Nanobody variants against a bacterial glyoxal reductase

The starting design was a 126-residue nanobody that lay against helices and loops of glyoxal reductase from Pseudomonadota, using all three CDR loops and part of its framework. Every structure and outcome described here was a prediction, with no affinity measurements behind it.

Target sequence: MARHIGVSNFPVALVREAEGLSRAPLVTDQVEYHPYLSQAPLLEALRERGMALTAYCPLGQGGVLNDGTIAAIARDHDRTPAQVILRWHYQQPGVVAIPRSRRAEHVRANFDILGFSLSDEEMRRISGLARADGRVVNPAGLAPEWDNAG

Starting nanobody: QVQLVESGGGLVQPGGSLRLSCAASGFTLDDDNLNIIGWFRQAPGQGLEAVAAIDVIFDYIYYADSVKGRFTISRDNSKNTLYLQMNSLRAEDTAVYYCAAAILDISSGYRYEDYWGQGTLVTVSS

Predicted structure:
Amino acid sequence: MARHIGVSNFPVALVREAEGLSRAPLVTDQVEYHPYLSQAPLLEALRERGMALTAYCPLGQGGVLNDGTIAAIARDHDRTPAQVILRWHYQQPGVVAIPRSRRAEHVRANFDILGFSLSDEEMRRISGLARADGRVVNPAGLAPEWDNAG
Amino acid sequence: QVQLVESGGGLVQPGGSLRLSCAASGFTLDDDNLNIIGWFRQAPGQGLEAVAAIDVIFDYIYYADSVKGRFTISRDNSKNTLYLQMNSLRAEDTAVYYCAAAILDISSGYRYEDYWGQGTLVTVSS
Repeated sequence: MARHIGVSNFPVALVREAEGLSRAPLVTDQVEYHPYLSQAPLLEALRERGMALTAYCPLGQGGVLNDGTIAAIARDHDRTPAQVILRWHYQQPGVVAIPRSRRAEHVRANFDILGFSLSDEEMRRISGLARADGRVVNPAGLAPEWDNAG
Repeated sequence: QVQLVESGGGLVQPGGSLRLSCAASGFTLDDDNLNIIGWFRQAPGQGLEAVAAIDVIFDYIYYADSVKGRFTISRDNSKNTLYLQMNSLRAEDTAVYYCAAAILDISSGYRYEDYWGQGTLVTVSS
């Protein structure tokens, strides 16, 4: 993407500011995103601008992987919690998965998620797990003013 | 429109070989938006099993343990075709084999789309 640029950790206000200053089209904003951390306001803003959210820390910390709702959905599909979370990212318009691993076992995981789908109800159940203390990466002195939960 | 069309299935004796082809149209196998492409199979009474896949971005290859050393996945970009060379076939390799790909559709707001072929039957029987 020689003529396109991405940003990192931009909440809605900074995306709007950068758009006004940038000569090259913005194509992606890389932020923390997983079932415990909603990005609904940012996703709407990025969609309006033809941009994608690139998710980092897509599995959160261990709490998300041990979540009871995700475990139940994983059992229903005969999949792992990690595969359910990755499929949840994968099914969302405007969400681009973290760059895939360079190891063969991770290629299997990324390919295996093509073998099942989450229903709209399952997608809503997973998205509904978001909570106020869900953010994992928030370095003091470097973090911007984050969006309110939408 | 994206299509994947498998061919090369058939009846073969144990120990034999087959080469499956997956002809792609509507995208190219070297497309920057092609995320991953590979082969699933479904044996009678079983769920889908990932057999082999190529991560197109990093060019890493996966094989299921049950086929490692016997099957080889490859692609020919000039023919826009994915292959699965299957050697030393066994009765448990009997299945319908499907070509599947994930392609990022940036025109629809950066949505991954899953594409599947119709499948080709491989029967390994004495």

Numbering runs sequentially along each chain and follows no antibody scheme. The target's Phe111 sat among the binder's Ile36, Phe40, Ala50, Ala53 and Ala100, while the nearby target Leu114 met binder Phe40, Ala102 and Trp116. CDR2 rested against target Arg102, Val107 and Arg108. CDR3 made backbone hydrogen bonds with target Gly94, laid its Tyr112 against target Tyr90 and Val96, and paired its Asp114 with target Arg87. Each variant was compared with the reference, meaning the best design up to that point.

Variant 1 changed the binder's isoleucine 37 to tyrosine and tyrosine 60 to tryptophan, and it came out behind in the prediction. Ile37 had only grazed target Phe111, and Tyr60 had leaned on target Arg102. Both replacements were larger, so crowding was possible, but the variant could not be placed reliably on the target and offered no new contacts to inspect.

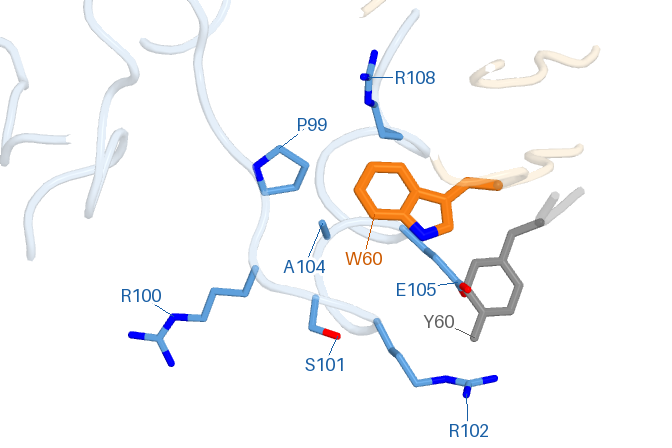
Tyrosine 60 to tryptophan, with the old side chain in gray, the new one in orange and target residues, including Arg102 and Ala104, in blue. In every panel, a dashed line is a polar contact in that particular model; the text goes by what most predictions agree on, which may be fewer bonds.

Variant 2, alanine 100 to serine with glycine 109 to isoleucine, was predicted to be harmful. Ala100 had touched target Phe111, and the backbone of Gly109 had bonded to that of target Gly94. No dependable binding arrangement emerged. A hydroxyl may have suited the nonpolar cluster poorly, or a branched residue may have resisted a loop shape that glycine allowed.

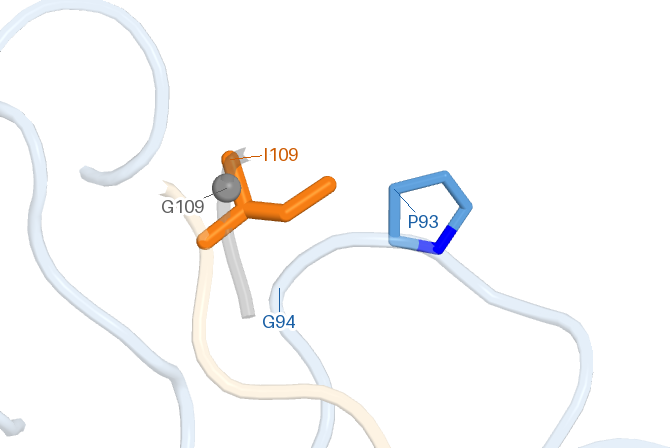
Glycine 109 to isoleucine beside target Pro93 and Gly94.

Variant 3 carried isoleucine 57 to leucine and tyrosine 110 to isoleucine, a pair predicted to be neutral, so the reference stayed. Position 57 had no consistent target contact before or after. Ile110 lost the tyrosine's packing against target Gly94 but kept the backbone hydrogen bond to it and the contacts with target Met51 and Ala52. Binder Tyr60 also reached target Val107. An aromatic ring therefore seemed dispensable at position 110.

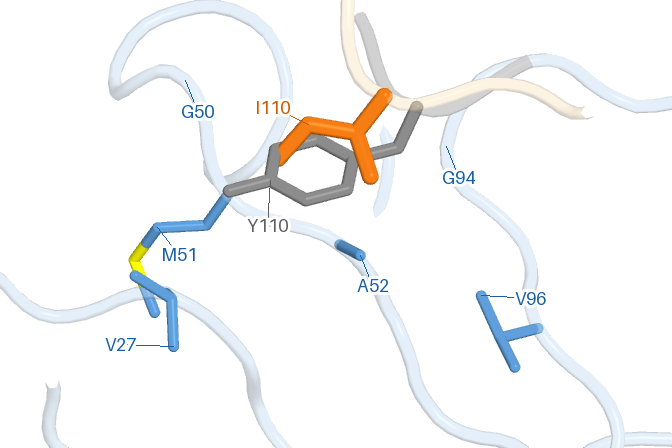
Tyrosine 110 to isoleucine near target Met51, Ala52 and Gly94.

Tyrosine 62 to lysine and aspartate 114 to leucine made variant 4 inferior by the score. Tyr62 had lain against target Val107 and Arg108, and Asp114 had formed a salt bridge with target Arg87 and a hydrogen bond to target Tyr90. The new placement was uncertain, but lysine would have brought positive charge near an arginine, and a leucine side chain could supply neither polar interaction.

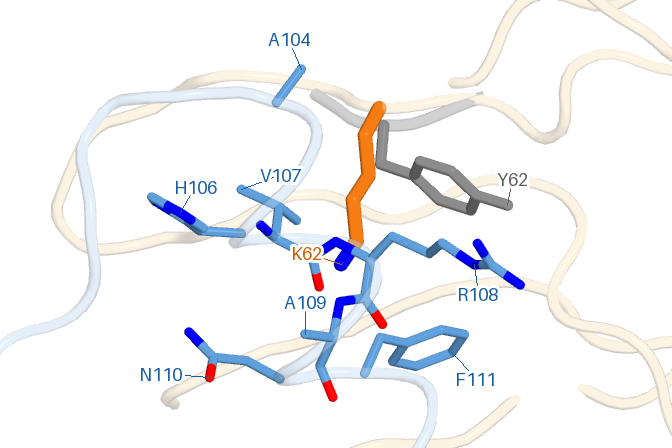
Tyrosine 62 to lysine, overlaid on the reference pose, near target Val107 and Arg108.

In variant 5, isoleucine 37 to phenylalanine and arginine 111 to tyrosine were together predicted to be deleterious. The original residues had brushed target Phe111 and rested on target Pro93, respectively, and the new complex was too doubtful to interpret. An aromatic residue at position 37 had now featured in two setbacks, which hinted at limited room, although each came with another substitution.

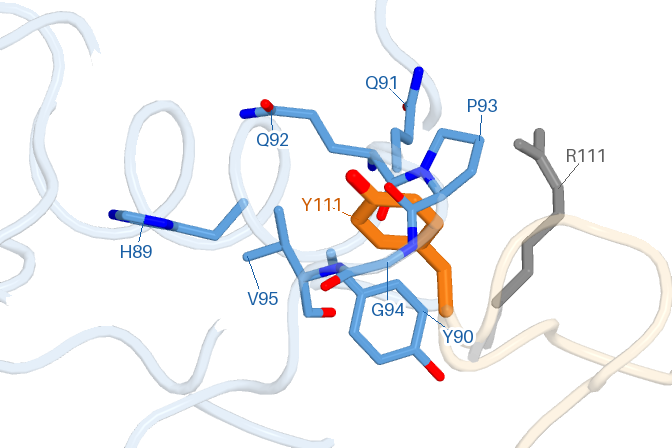
Arginine 111 to tyrosine, overlaid on the reference pose, near target Gln92, Pro93 and Gly94.

Variant 6 introduced isoleucine 36 to arginine and aspartate 114 to arginine, and was expected to reduce affinity. Ile36 had fitted against target Val107, Asn110 and Phe111, while Asp114 had complemented target Arg87. With no trustworthy placement to examine, plausible causes were a charge pushed into a largely nonpolar patch and repulsion from Arg87.

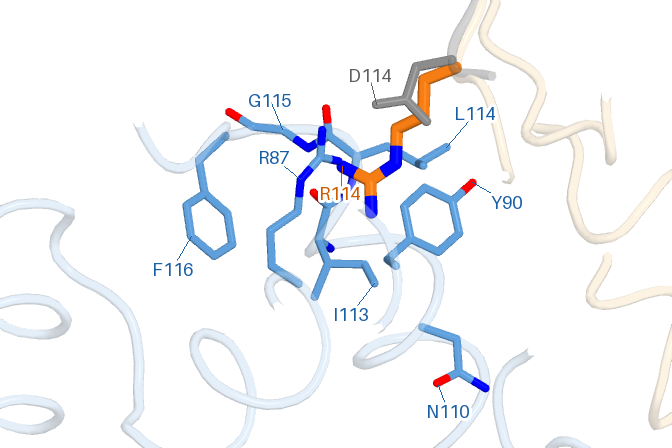
Aspartate 114 to arginine, overlaid on the reference pose, near target Arg87 and Tyr90.

Variant 7 combined isoleucine 61 to tryptophan with tyrosine 112 to isoleucine and fell behind in the prediction. Ile61 had made only glancing contact with target Ala104, whereas Tyr112 had covered target Tyr90 and Val96. Losing that broad ring could have mattered, as could the bulk of tryptophan, but the variant found no clear position on the target.

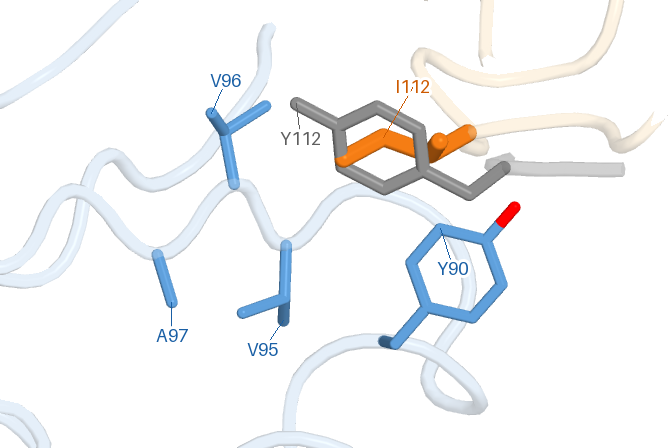
Tyrosine 112 to isoleucine beside target Tyr90 and Val96.

Variant 8, tyrosine 62 to asparagine with tyrosine 110 to phenylalanine, was inferior by the score. Its contacts could not be assigned reliably. Phenylalanine retained the ring that had met target Met51 and Ala52, and even isoleucine had been tolerated there. Suspicion thus fell more on the small, polar Asn62, which probably could not cover target Val107 and Arg108 as tyrosine had.

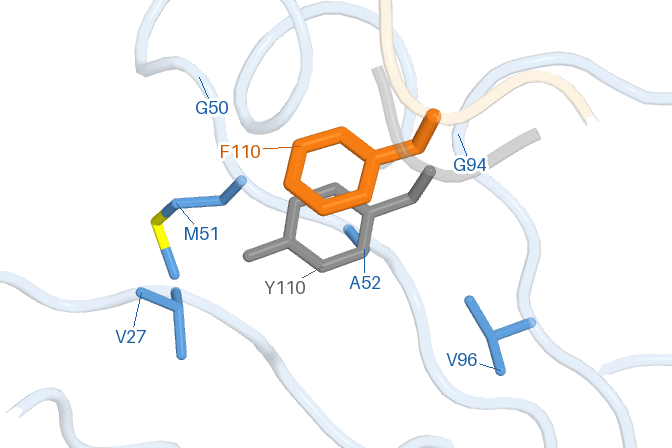
Tyrosine 110 to phenylalanine near target Met51, Ala52 and Gly94.

Glycine 38 to proline and tyrosine 110 to leucine, in variant 9, were predicted to be harmful. Gly38 had lain just within reach of target Phe111, and Tyr110 had bonded to target Gly94 through its backbone, which leucine could in principle also do. Proline, which restricts the backbone and lacks an amide hydrogen, seemed the likelier problem, though no credible complex was available to confirm it.

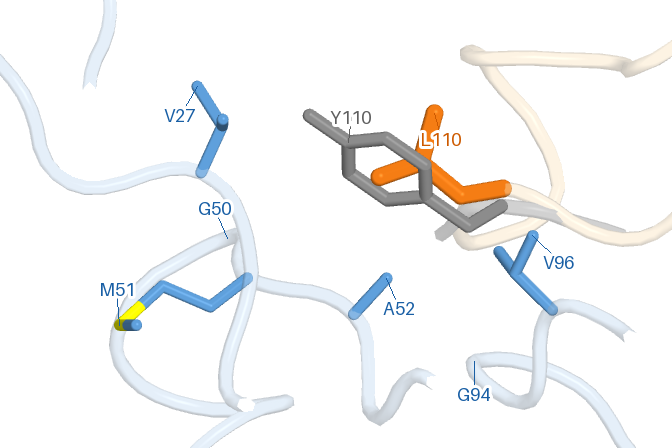
Tyrosine 110 to leucine, overlaid on the reference pose, near target Met51, Ala52 and Gly94.

Variant 10 changed glycine 109 to methionine and tyrosine 112 to phenylalanine, and was expected to reduce affinity. How it sat remained unresolved. As in variant 2, a side chain had been added where the binder's backbone met target Gly94, consistent with a preference for glycine. Removing the hydroxyl from the ring beside target Tyr90 and Val96 may also have contributed.

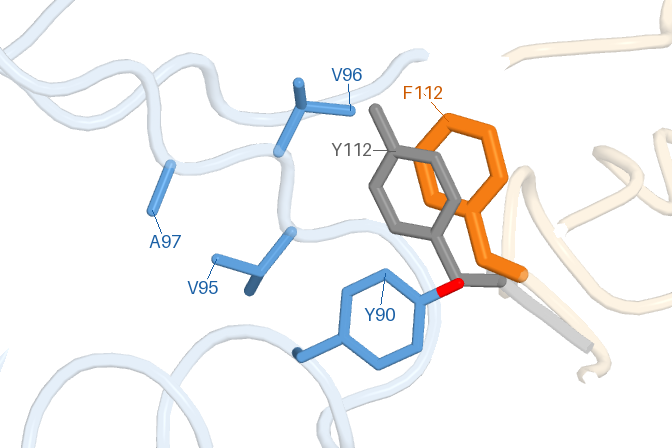
Tyrosine 112 to phenylalanine near target Tyr90, Val96 and Ala97.

With tyrosine 110 to glutamine and tyrosine 112 to leucine, variant 11 came out behind in the prediction. The two rings had spanned a surface including target Met51, Ala52, Tyr90 and Val96. Removing both may have left CDR3 with too little nonpolar contact, although the modelled arrangement was too uncertain to show this.

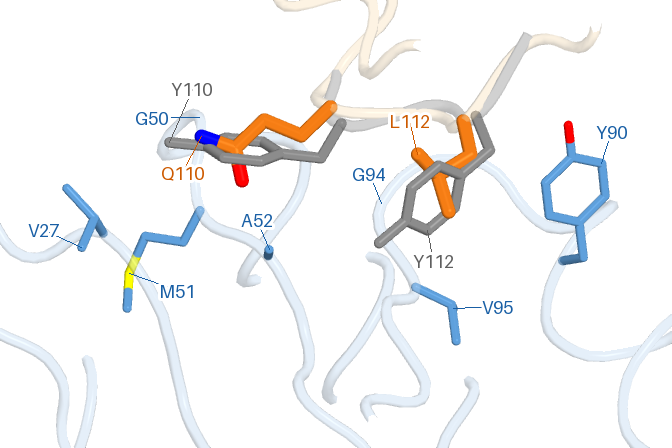
Tyrosine 110 to glutamine and tyrosine 112 to leucine near target Met51, Ala52 and Tyr90.

Variant 12 paired glycine 38 to leucine with alanine 101 to tyrosine and was predicted to be deleterious. These small residues had lightly touched target Phe111 and Leu114, respectively, and the variant yielded no convincing placement. Light contact need not mean spare room, and the larger side chains may have crowded the interface or the nanobody itself. The starting design was still the reference.

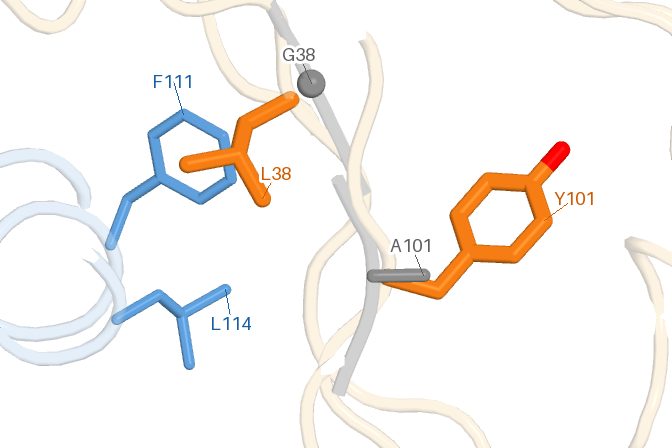
Glycine 38 to leucine and alanine 101 to tyrosine, overlaid on the reference pose, near target Phe111 and Leu114.

Variant 13, phenylalanine 58 to tyrosine with glutamate 113 to arginine, was predicted to be beneficial and became the reference. Tyr58 rested on target Arg102 as phenylalanine had, and Arg113 grazed target Tyr90, whereas glutamate had lacked a consistent partner. Binder Tyr60 gained contact with target Ala104, but binder Asp114 lost its salt bridge to target Arg87 and its side-chain hydrogen bond to target Tyr90. These contacts did not readily explain the improvement.

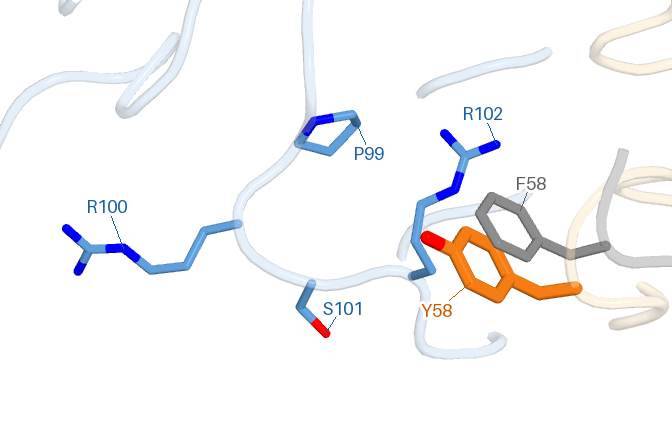
Phenylalanine 58 to tyrosine beside the target loop from Pro99 to Arg102.

On that background, variant 14 added tyrosine 62 to tryptophan and aspartate 114 to leucine, and was inferior by the score. Trp62 kept the contacts with target Val107 and Arg108. Binder position 114 exchanged a backbone hydrogen bond to target Tyr90 for packing against the target's own Leu114. That may have been a poor trade, though the larger ring at position 62 could not be ruled out as the cause.

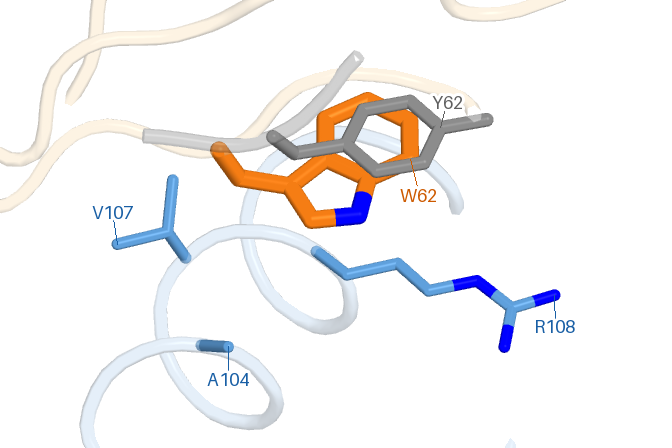
Tyrosine 62 to tryptophan near target Ala104, Val107 and Arg108.

Variant 15 changed aspartate 55 to asparagine and returned arginine 113 to glutamate, which together were predicted to be harmful. Asp55 had touched target Val107 and Arg113 had skimmed target Tyr90, but their replacements could not be located with confidence. Either losing a negative charge near the target's arginine-rich loop or undoing part of variant 13 might have been responsible.

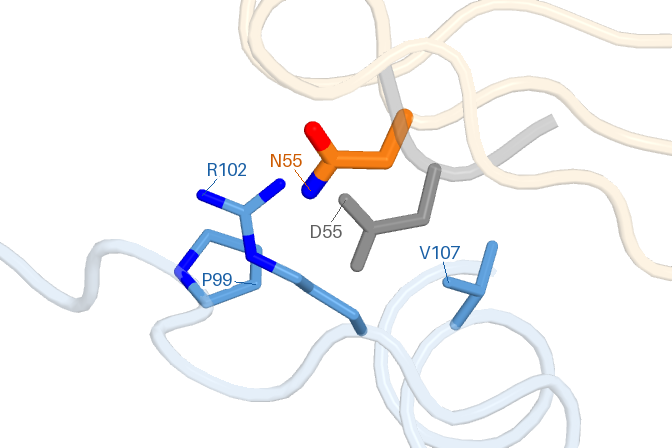
Aspartate 55 to asparagine near target Pro99, Arg102 and Val107.

Asparagine 35 to proline and isoleucine 36 to threonine put variant 16 ahead in the prediction, and both entered the reference. Pro35 lightly met target Ile98, whereas asparagine had made no lasting contact. Thr36 stayed against target Asn110 and Phe111 but lost Val107. Farther away, binder Asp114 regained its salt bridge with target Arg87 and its hydrogen bond and packing with target Tyr90. Proline may have stiffened CDR1 and adjusted how the binder sat, but its effect was not isolated.

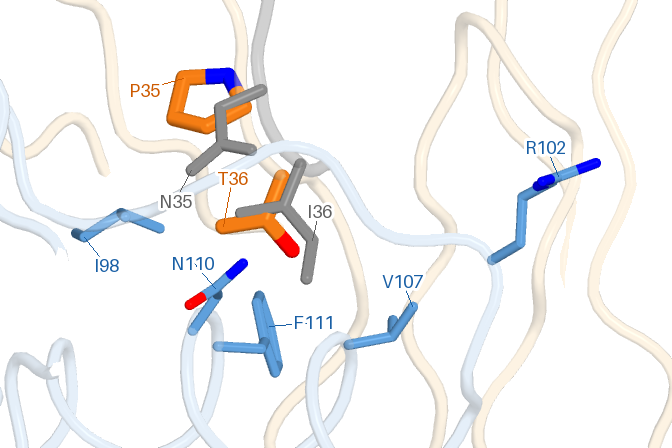
Asparagine 35 to proline and isoleucine 36 to threonine near target Ile98, Val107, Asn110 and Phe111.

Variant 17 returned threonine 36 to isoleucine and changed tyrosine 60 to threonine. It was expected to enhance affinity and became the reference. Ile36 recovered target Val107 in place of Asn110 and kept Phe111. Thr60 retained the tyrosine's contacts with target Arg102 and Arg103, added Val107, and hydrogen-bonded to the backbone of Ser101. Elsewhere, binder Tyr112 gained a hydrogen bond to the backbone of target Ala97, while binder Phe40 lost touch with target Asp112. The shorter side chain at position 60 may have let CDR2 settle closer, though the restored isoleucine could share the credit.

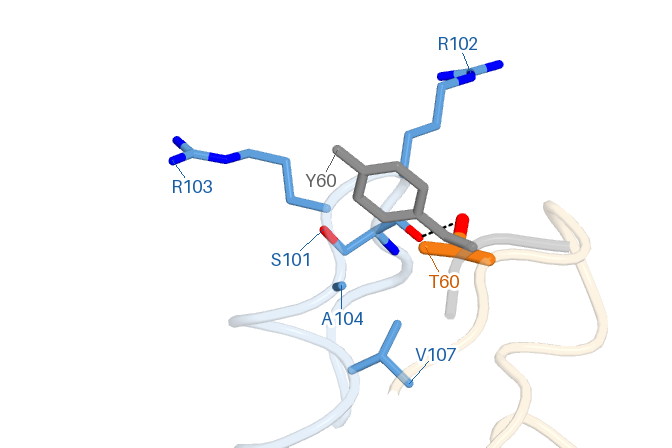
Tyrosine 60 to threonine near target Ser101, Arg102, Arg103 and Val107.

Variant 18, tyrosine 58 to arginine with aspartate 114 to glycine, came out far behind in the prediction. Arg58 still met target Arg100 and Ser101 but lost Arg102. Gly114 offered only a backbone hydrogen bond to target Tyr90, with no salt bridge to target Arg87. Binder Tyr112 lost its bond to target Ala97 and binder Phe40 left target Gly115, although binder Ile36 and Tyr62 picked up target Asn110 and Ala104, respectively. Adding a positive charge and removing a negative one, both near target arginines, plausibly explained the large drop.

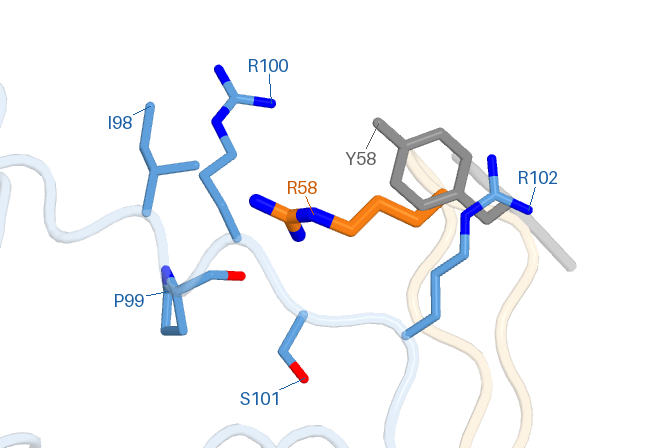
Tyrosine 58 to arginine near target Arg100, Ser101 and Arg102.

Variant 17 was the best design overall, far superior to the start by the score, with a moderately confident predicted interface. Its net substitutions were asparagine 35 to proline, phenylalanine 58 to tyrosine, tyrosine 60 to threonine and glutamate 113 to arginine.

Final nanobody: QVQLVESGGGLVQPGGSLRLSCAASGFTLDDDNLPIIGWFRQAPGQGLEAVAAIDVIYDTIYYADSVKGRFTISRDNSKNTLYLQMNSLRAEDTAVYYCAAAILDISSGYRYRDYWGQGTLVTVSS

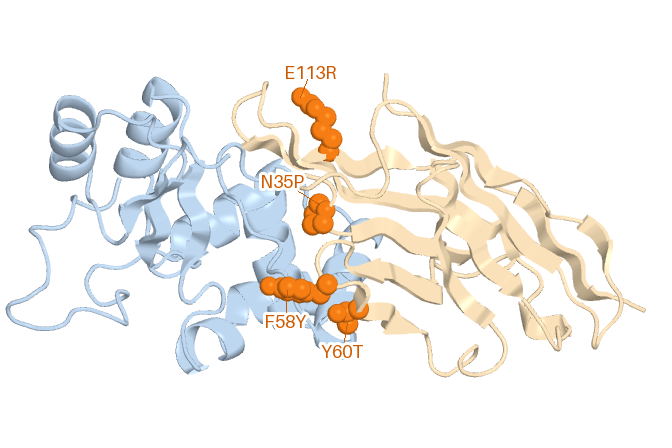
The whole final complex, with the target in pale blue, the binder in pale orange and the side chains that differ from the start as orange spheres.

The predictions favored a binder that surrounded target Phe111 and Leu114 with nonpolar side chains: Ile36, Phe40, Trp116 and alanines at 50, 53, 100 and 102. Along the target stretch from Arg100 to Arg108, they favored tyrosines at binder positions 58 and 62, with the short, polar Asp55 and Thr60 bonding to the target backbone. In CDR3 they favored Gly109 and a hydrophobic residue at 110 for backbone pairing with target Gly94, Tyr112 for both packing and hydrogen bonding, and Asp114 facing target Arg87 and Tyr90. Binder Pro35 and Arg113 accompanied gains for less clear reasons.

Because substitutions came in pairs, the warnings for single positions remained tentative. The predictions favored avoiding extra bulk at binder positions 37, 38, 101 and 109, replacement of Tyr62, Tyr112 or Asp114, and new positive charge at 36, 58, 62 or 114, on a target surface already rich in arginine.